Minibinder mutations against a bacterial DUF4410 domain-containing protein

The target was a bacterial DUF4410 domain-containing protein: MRQAPFAAALLLASVGLFAESAGGVRWTAPAGWKAEAPRPMRAATYSITPVAGDQGVAECIVNYFGPGQGGGVEANVERWKGQVLGADGKPAAAKVTNRTVRGVPITVVDASGTYTGMGGPMMAGGAKPVPGYRLLGAIVEGPGGNVFFKLTGPAKTMAAQEKQFEQLLASIQPEK

The starting minibinder was: MTEEEYKKILIEIMREKGYDPDKGEEIEFELLIAEAEKLGYTEEEQLKIVKQYFKLMEELVKRKVEEEANQ

Computed backbone of the complex, before any changes:
Amino acid sequence: MRQAPFAAALLLASVGLFAESAGGVRWTAPAGWKAEAPRPMRAATYSITPVAGDQGVAECIVNYFGPGQGGGVEANVERWKGQVLGADGKPAAAKVTNRTVRGVPITVVDASGTYTGMGGPMMAGGAKPVPGYRLLGAIVEGPGGNVFFKLTGPAKTMAAQEKQFEQLLASIQPEK
Amino acid sequence: MTEEEYKKILIEIMREKGYDPDKGEEIEFELLIAEAEKLGYTEEEQLKIVKQYFKLMEELVKRKVEEEANQ
């Protein structure tokens, strides 16, 4: 049994290749993550349908700023920690772990609380802090520079996405 | 434009959005990008502004490390 080849498959393959590599690494988006159009400094953006009962945006943003750009691992761990606030208004407790996948070092940040990603404490009329969120971030030290995966969303949706996030990280490999 | 001019633009955006760089407050870079886009900066200019942001963030981390080592 064979599937019919379509000219549109060339376009899908091109989008997949472009959207799923940066910084000298490639990855595979988990099933159910819907790729969005490319944007500057975003190697990929994936939207994720929240689970029933959750409200809010669930997404994985993949940033790449070029070789040697975007800041080091320590700086970005601190930056992400500062984006998730605890009940006292200070950075929430964060779990930071390290692993290596096919020779690629990966640092993972896991924090839950009030997410401040689109706004600040002084923003009037801007984006507001969102309680009940979780941040799962990965800093991937690729041969061509760091690649930043940031998965954020409401708590139940993020719990449902833990396996997908791990599958994403497990798919990471050098592009050659 | 020079790197100094891009740094001034970064600082102006941060302060307008209520982030004080002198106190080490951080703006989410995607908010920074959105604000620069609203002001009419091109994608190339946005990248240069973001590069100044990450240079500032590296400076802040170095400062925090030095402060902790002195305590």

All structures and binding effects described here came from computation, not from measurement.

With E30M, in helix 2 of the binder, predicted binding came out weaker than for the starting sequence. E30 had formed a salt bridge with target R42 and rested against target I61. The methionine design could not be placed reliably, but losing the charge that paired with R42 was a plausible cause. The start remained the parent sequence, meaning the best design so far, on which the next mutation was made.

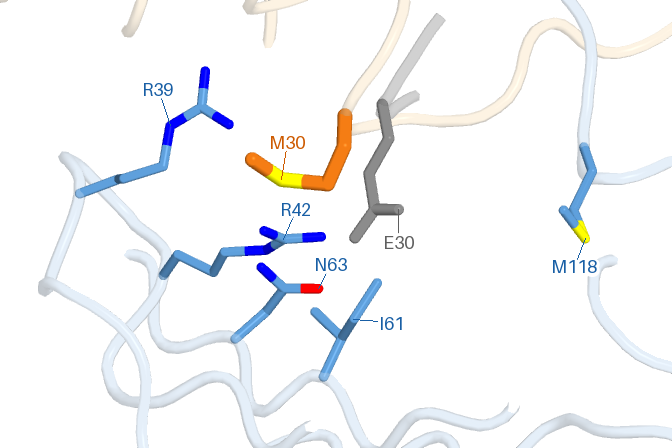
E30M with target R42, I61 and N63, showing the old side chain in gray, the new one in orange and target residues in blue. These views use one predicted model apiece and draw its polar contacts as dashes; the discussion ignores those that don't recur across predictions.

Relative to the parent sequence, the loop mutation G18F gave a design predicted to bind about equally well. Glycine had grazed target M122, and the much larger phenylalanine merely grazed target M123. Elsewhere, binder E28 lost its salt bridge with target R79. G18 was retained.

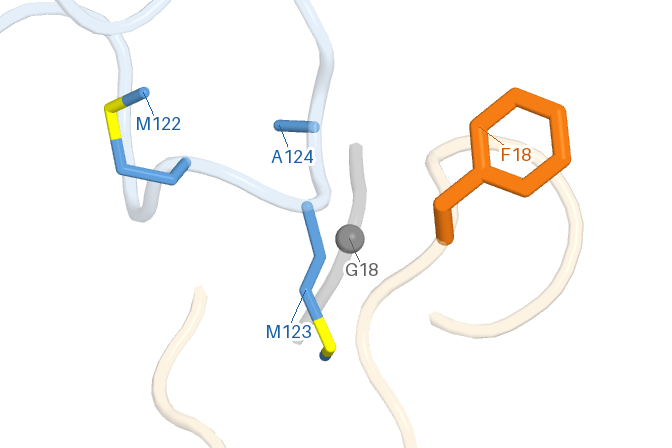
G18F with target M122, M123 and A124.

For L47A, in helix 3, predicted binding moved in neither direction. Leucine had leaned against target M41, which alanine hardly reached. That hydrophobic contact apparently contributed little, and the parent sequence stayed as it was.

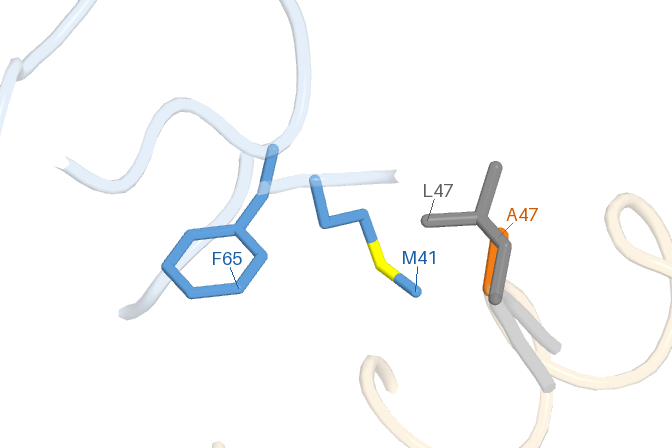
L47A with target M41 and F65.

G18M in the binder's loop was expected to leave affinity intact. Glycine's faint contact with target M122 disappeared, and methionine found no lasting partner. Neither large side chain had helped here, suggesting a peripheral position, and glycine stayed.

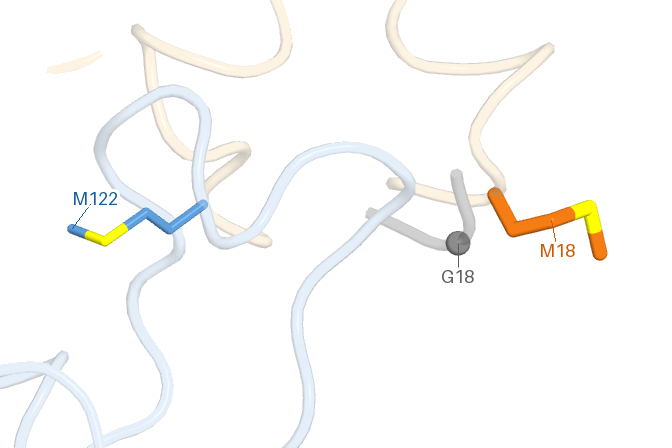
G18M with target M122.

With F54W, in helix 3, modelled binding came out weaker than for the parent sequence. Phenylalanine had lain against target F65, G70 and G71. Glycines lack side chains, so a flat ring can approach their backbone closely. The tryptophan design yielded no trustworthy arrangement, leaving it only an inference that the larger ring fitted poorly. F54 was kept.

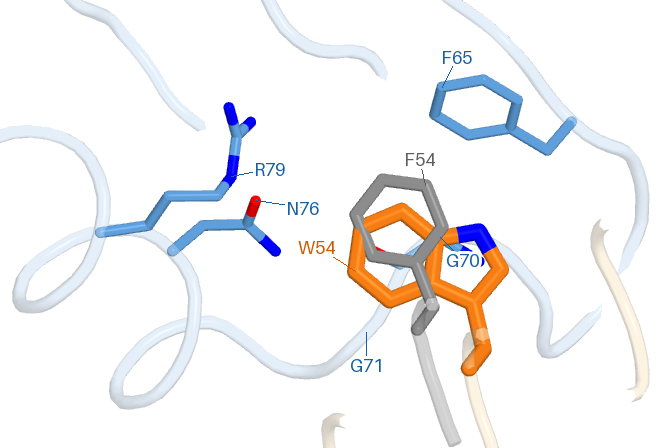
F54W with target F65, G70, G71, N76 and R79.

Relative to the parent sequence, L47R in helix 3 made the design a better predicted binder. Arginine lay against target M41 just as leucine had, which its long aliphatic stem allows, while binder E28 lost its salt bridge with target R79. These contacts did not explain the gain. L47R was carried forward in the new parent sequence.

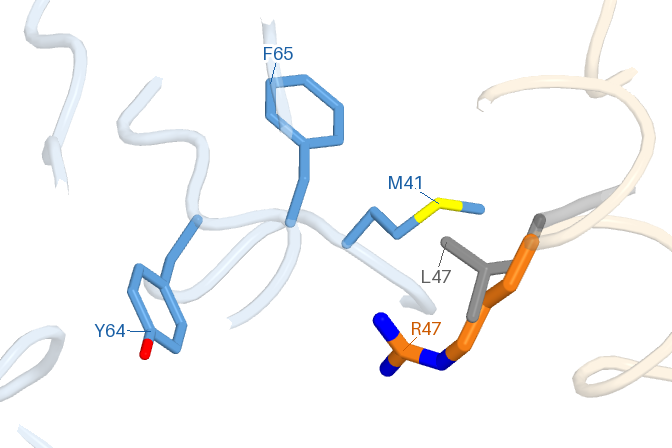
L47R with target M41, Y64 and F65.

For L31E, in helix 2, computed binding stayed level. Leucine had only brushed target G119, whereas glutamate settled against target M118, and binder E28 regained its salt bridge with target R79. Added contacts thus did not guarantee a better design, and the mutation was set aside.

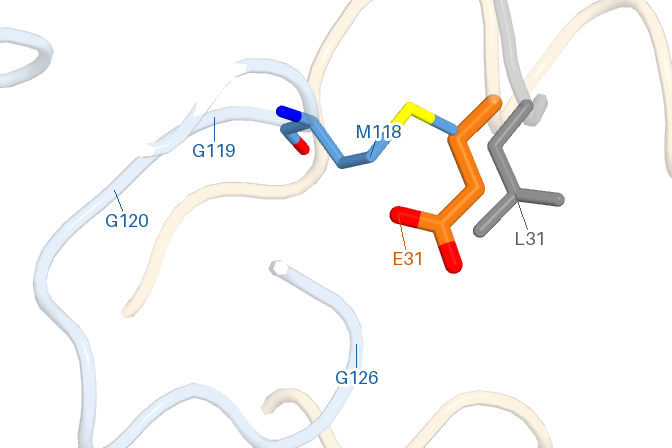
L31E with target M118, G119, G120 and G126.

V61M in helix 3 was expected to leave affinity much as it was. Valine had contacted target E78 in the parent sequence, while methionine contacted A75 on the same target helix. Binder L31 also came against target G126. The exchange seemed an even one, and V61 stayed.

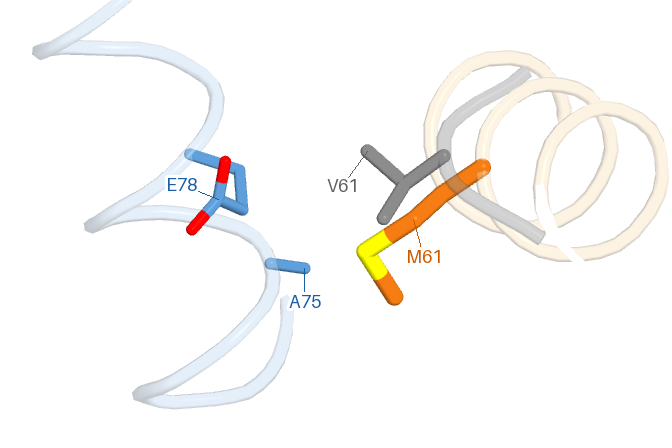
V61M with target A75 and E78.

With M57Y, also in helix 3, predicted binding came out about equal to that of the parent sequence. Methionine had scarcely reached target R79, whereas tyrosine lay against that residue and hydrogen-bonded to its backbone. The cost of accommodating a bulky ring may have offset those contacts. Tyrosine was not adopted.

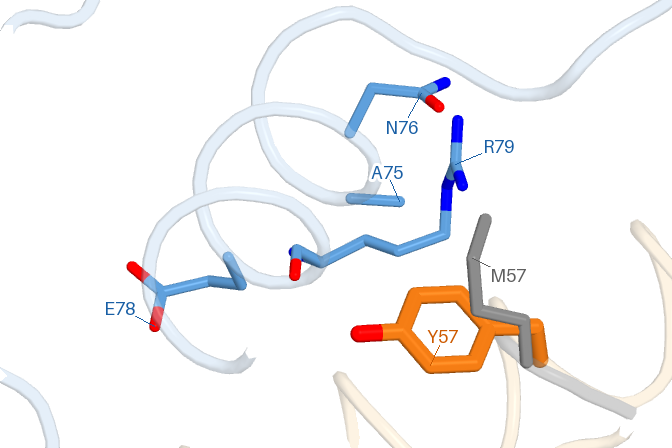
M57Y with target A75, N76, E78 and R79.

Relative to the parent sequence, the loop mutation Y19T produced an equivalent predicted binder. Tyrosine had rested on target G126, but the shorter threonine made no consistent contact, and binder E28 shifted from target G117 to G119. The aromatic contact appeared dispensable, although Y19 remained in the parent sequence.

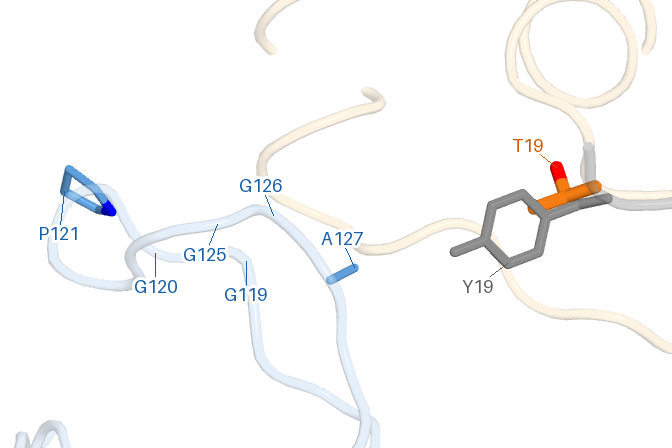
Y19T with target G119, G120, P121 and G126.

For E43K, in helix 3, the direction of predicted binding was downward. Glutamate had sat against target P40, and the lysine design had no dependable placement. No lost salt bridge accounted for this, though a positive charge may have been unwelcome near target R39 and R42, which flank that proline. E43 was retained.

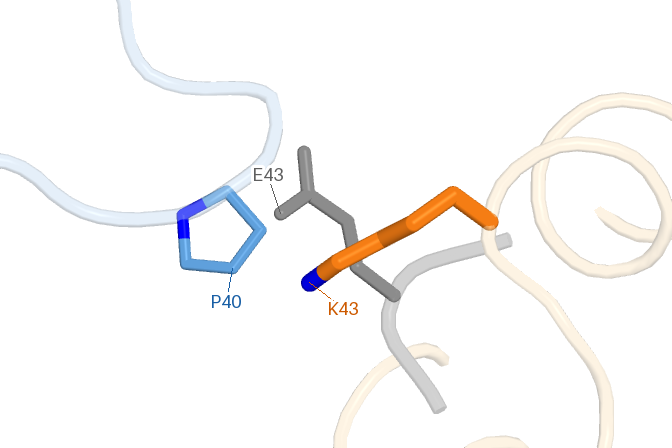
E43K with target P40.

E30Y in helix 2 was expected to lower affinity for the target. Glutamate's salt bridge with target R42 gave way to hydrogen bonds with target R42 and N63, plus packing against R42 and I61. Both neutral replacements had now fallen short, suggesting that the negative charge mattered more than extra contact. E30 stayed.

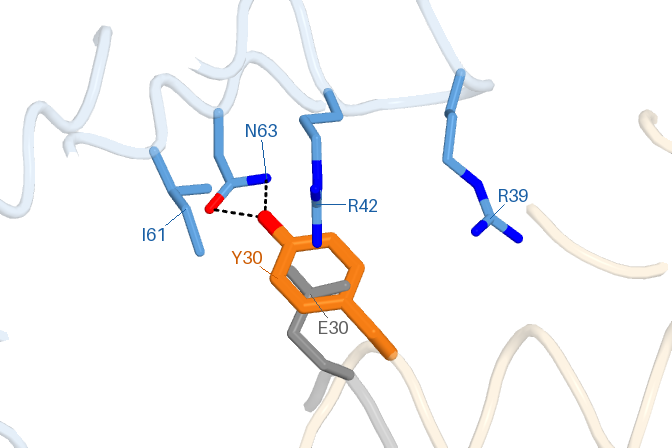
E30Y with target R39, R42, I61 and N63.

With the loop mutation E26L, predicted binding came out far stronger than for the parent sequence. Glutamate had lain against target R79 without forming a salt bridge, and leucine only skimmed it. Elsewhere, binder M57 gained contact with target N76, and binder I33 lost contact with target M41. These shifts did not readily explain so large a gain. Possibly the mutation spared the cost of partly burying a poorly paired charge. E26L joined L47R in the parent sequence.

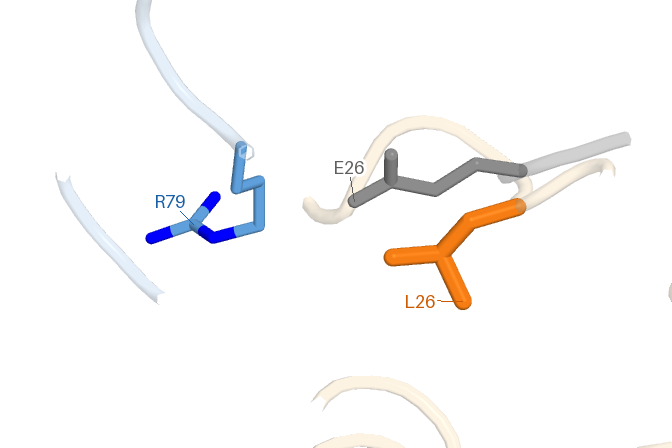
E26L with target R79.

Relative to that parent sequence, M57N in helix 3 made a better binder in the predictions. Methionine had touched target A75, N76 and R79. Asparagine kept the R79 contact and hydrogen-bonded to the backbone of A75. A compact amide may have suited this helical surface better than methionine or tyrosine, although tyrosine had been tried in an earlier parent sequence. M57N was carried forward.

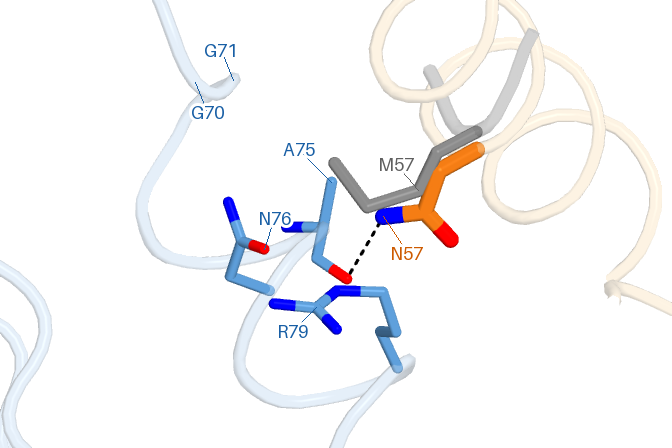
M57N with target A75, N76 and R79.

For R47K, in helix 3, predicted binding showed no real shift. Lysine rested against target M41 as arginine had. Both offer a long stem with a positive tip, so those shared features may have underlain the earlier gain over leucine. The parent sequence kept R47.

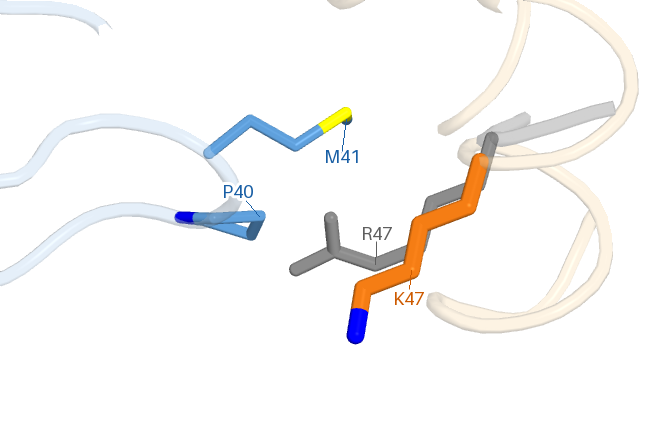
R47K with target P40 and M41.

L31S in helix 2 was expected to preserve affinity. Leucine had made only glancing contact with target M123, and serine held no stable contact. Together with L31E, this suggested that the target asked little of this position. L31 was left in place.

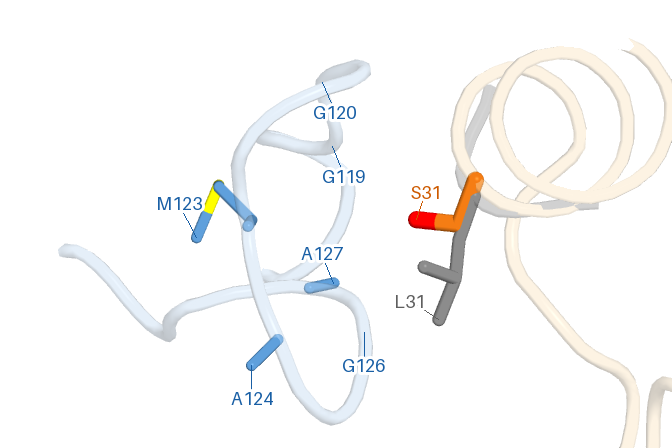
L31S with target G119, M123, A124 and G126.

With F54N, in helix 3, computed binding came out far weaker than for the parent sequence. The phenyl ring had spanned target F65, G70 and R79, whereas asparagine reached only G70. A small polar side chain probably could not replace that broad hydrophobic contact, and the mutation was dropped.

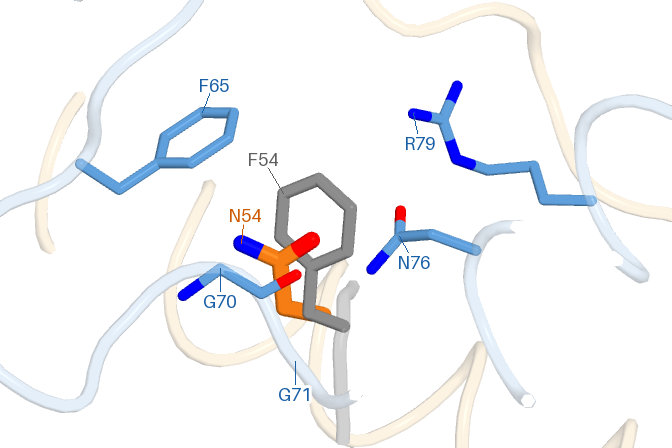
F54N with target F65, G70 and R79.

The best design overall carried E26L+L47R+M57N and was predicted to bind far better than the start, with a confidently modelled interface. Its sequence was: MTEEEYKKILIEIMREKGYDPDKGELIEFELLIAEAEKLGYTEEEQRKIVKQYFKLNEELVKRKVEEEANQ

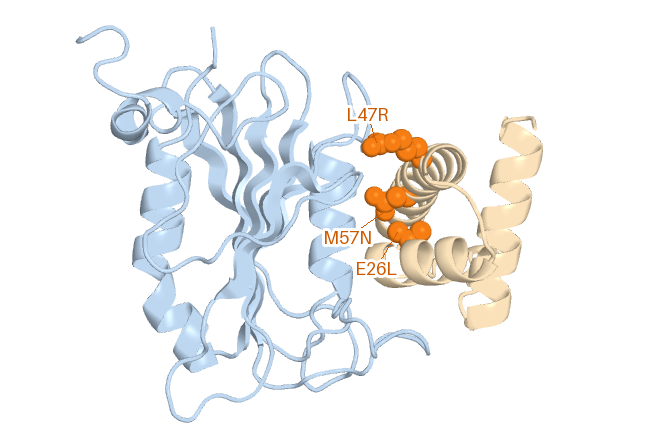
The whole final complex, with the target in pale blue, the binder in pale orange and the side chains changed by E26L+L47R+M57N as orange spheres.

The predictions favored a binder that covered target F65 and M41 with hydrophobic side chains, supplied here by F29, V50 and F54. Of these, only position 54 was varied, and phenylalanine outperformed both the larger tryptophan and the smaller, polar asparagine. They also favored glutamate at binder position 30, paired with target R42, and glutamate over lysine at position 43, beside target P40.

Around that core, the preferred binder residues were a long, positive side chain at 47 against target M41, leucine rather than glutamate at 26 near target R79, and asparagine at 57, hydrogen-bonded to the backbone of target A75. Binder E58 also bonded to the backbone of target G72, and binder K64 paired with target E78, but neither was tested by mutation.

Binder positions 18, 19, 31 and 61 tolerated the substitutions tried without benefiting from them. The changes to avoid, according to the predictions, were removing the negative charge at 30, reversing the charge at 43, and enlarging or removing the ring at 54.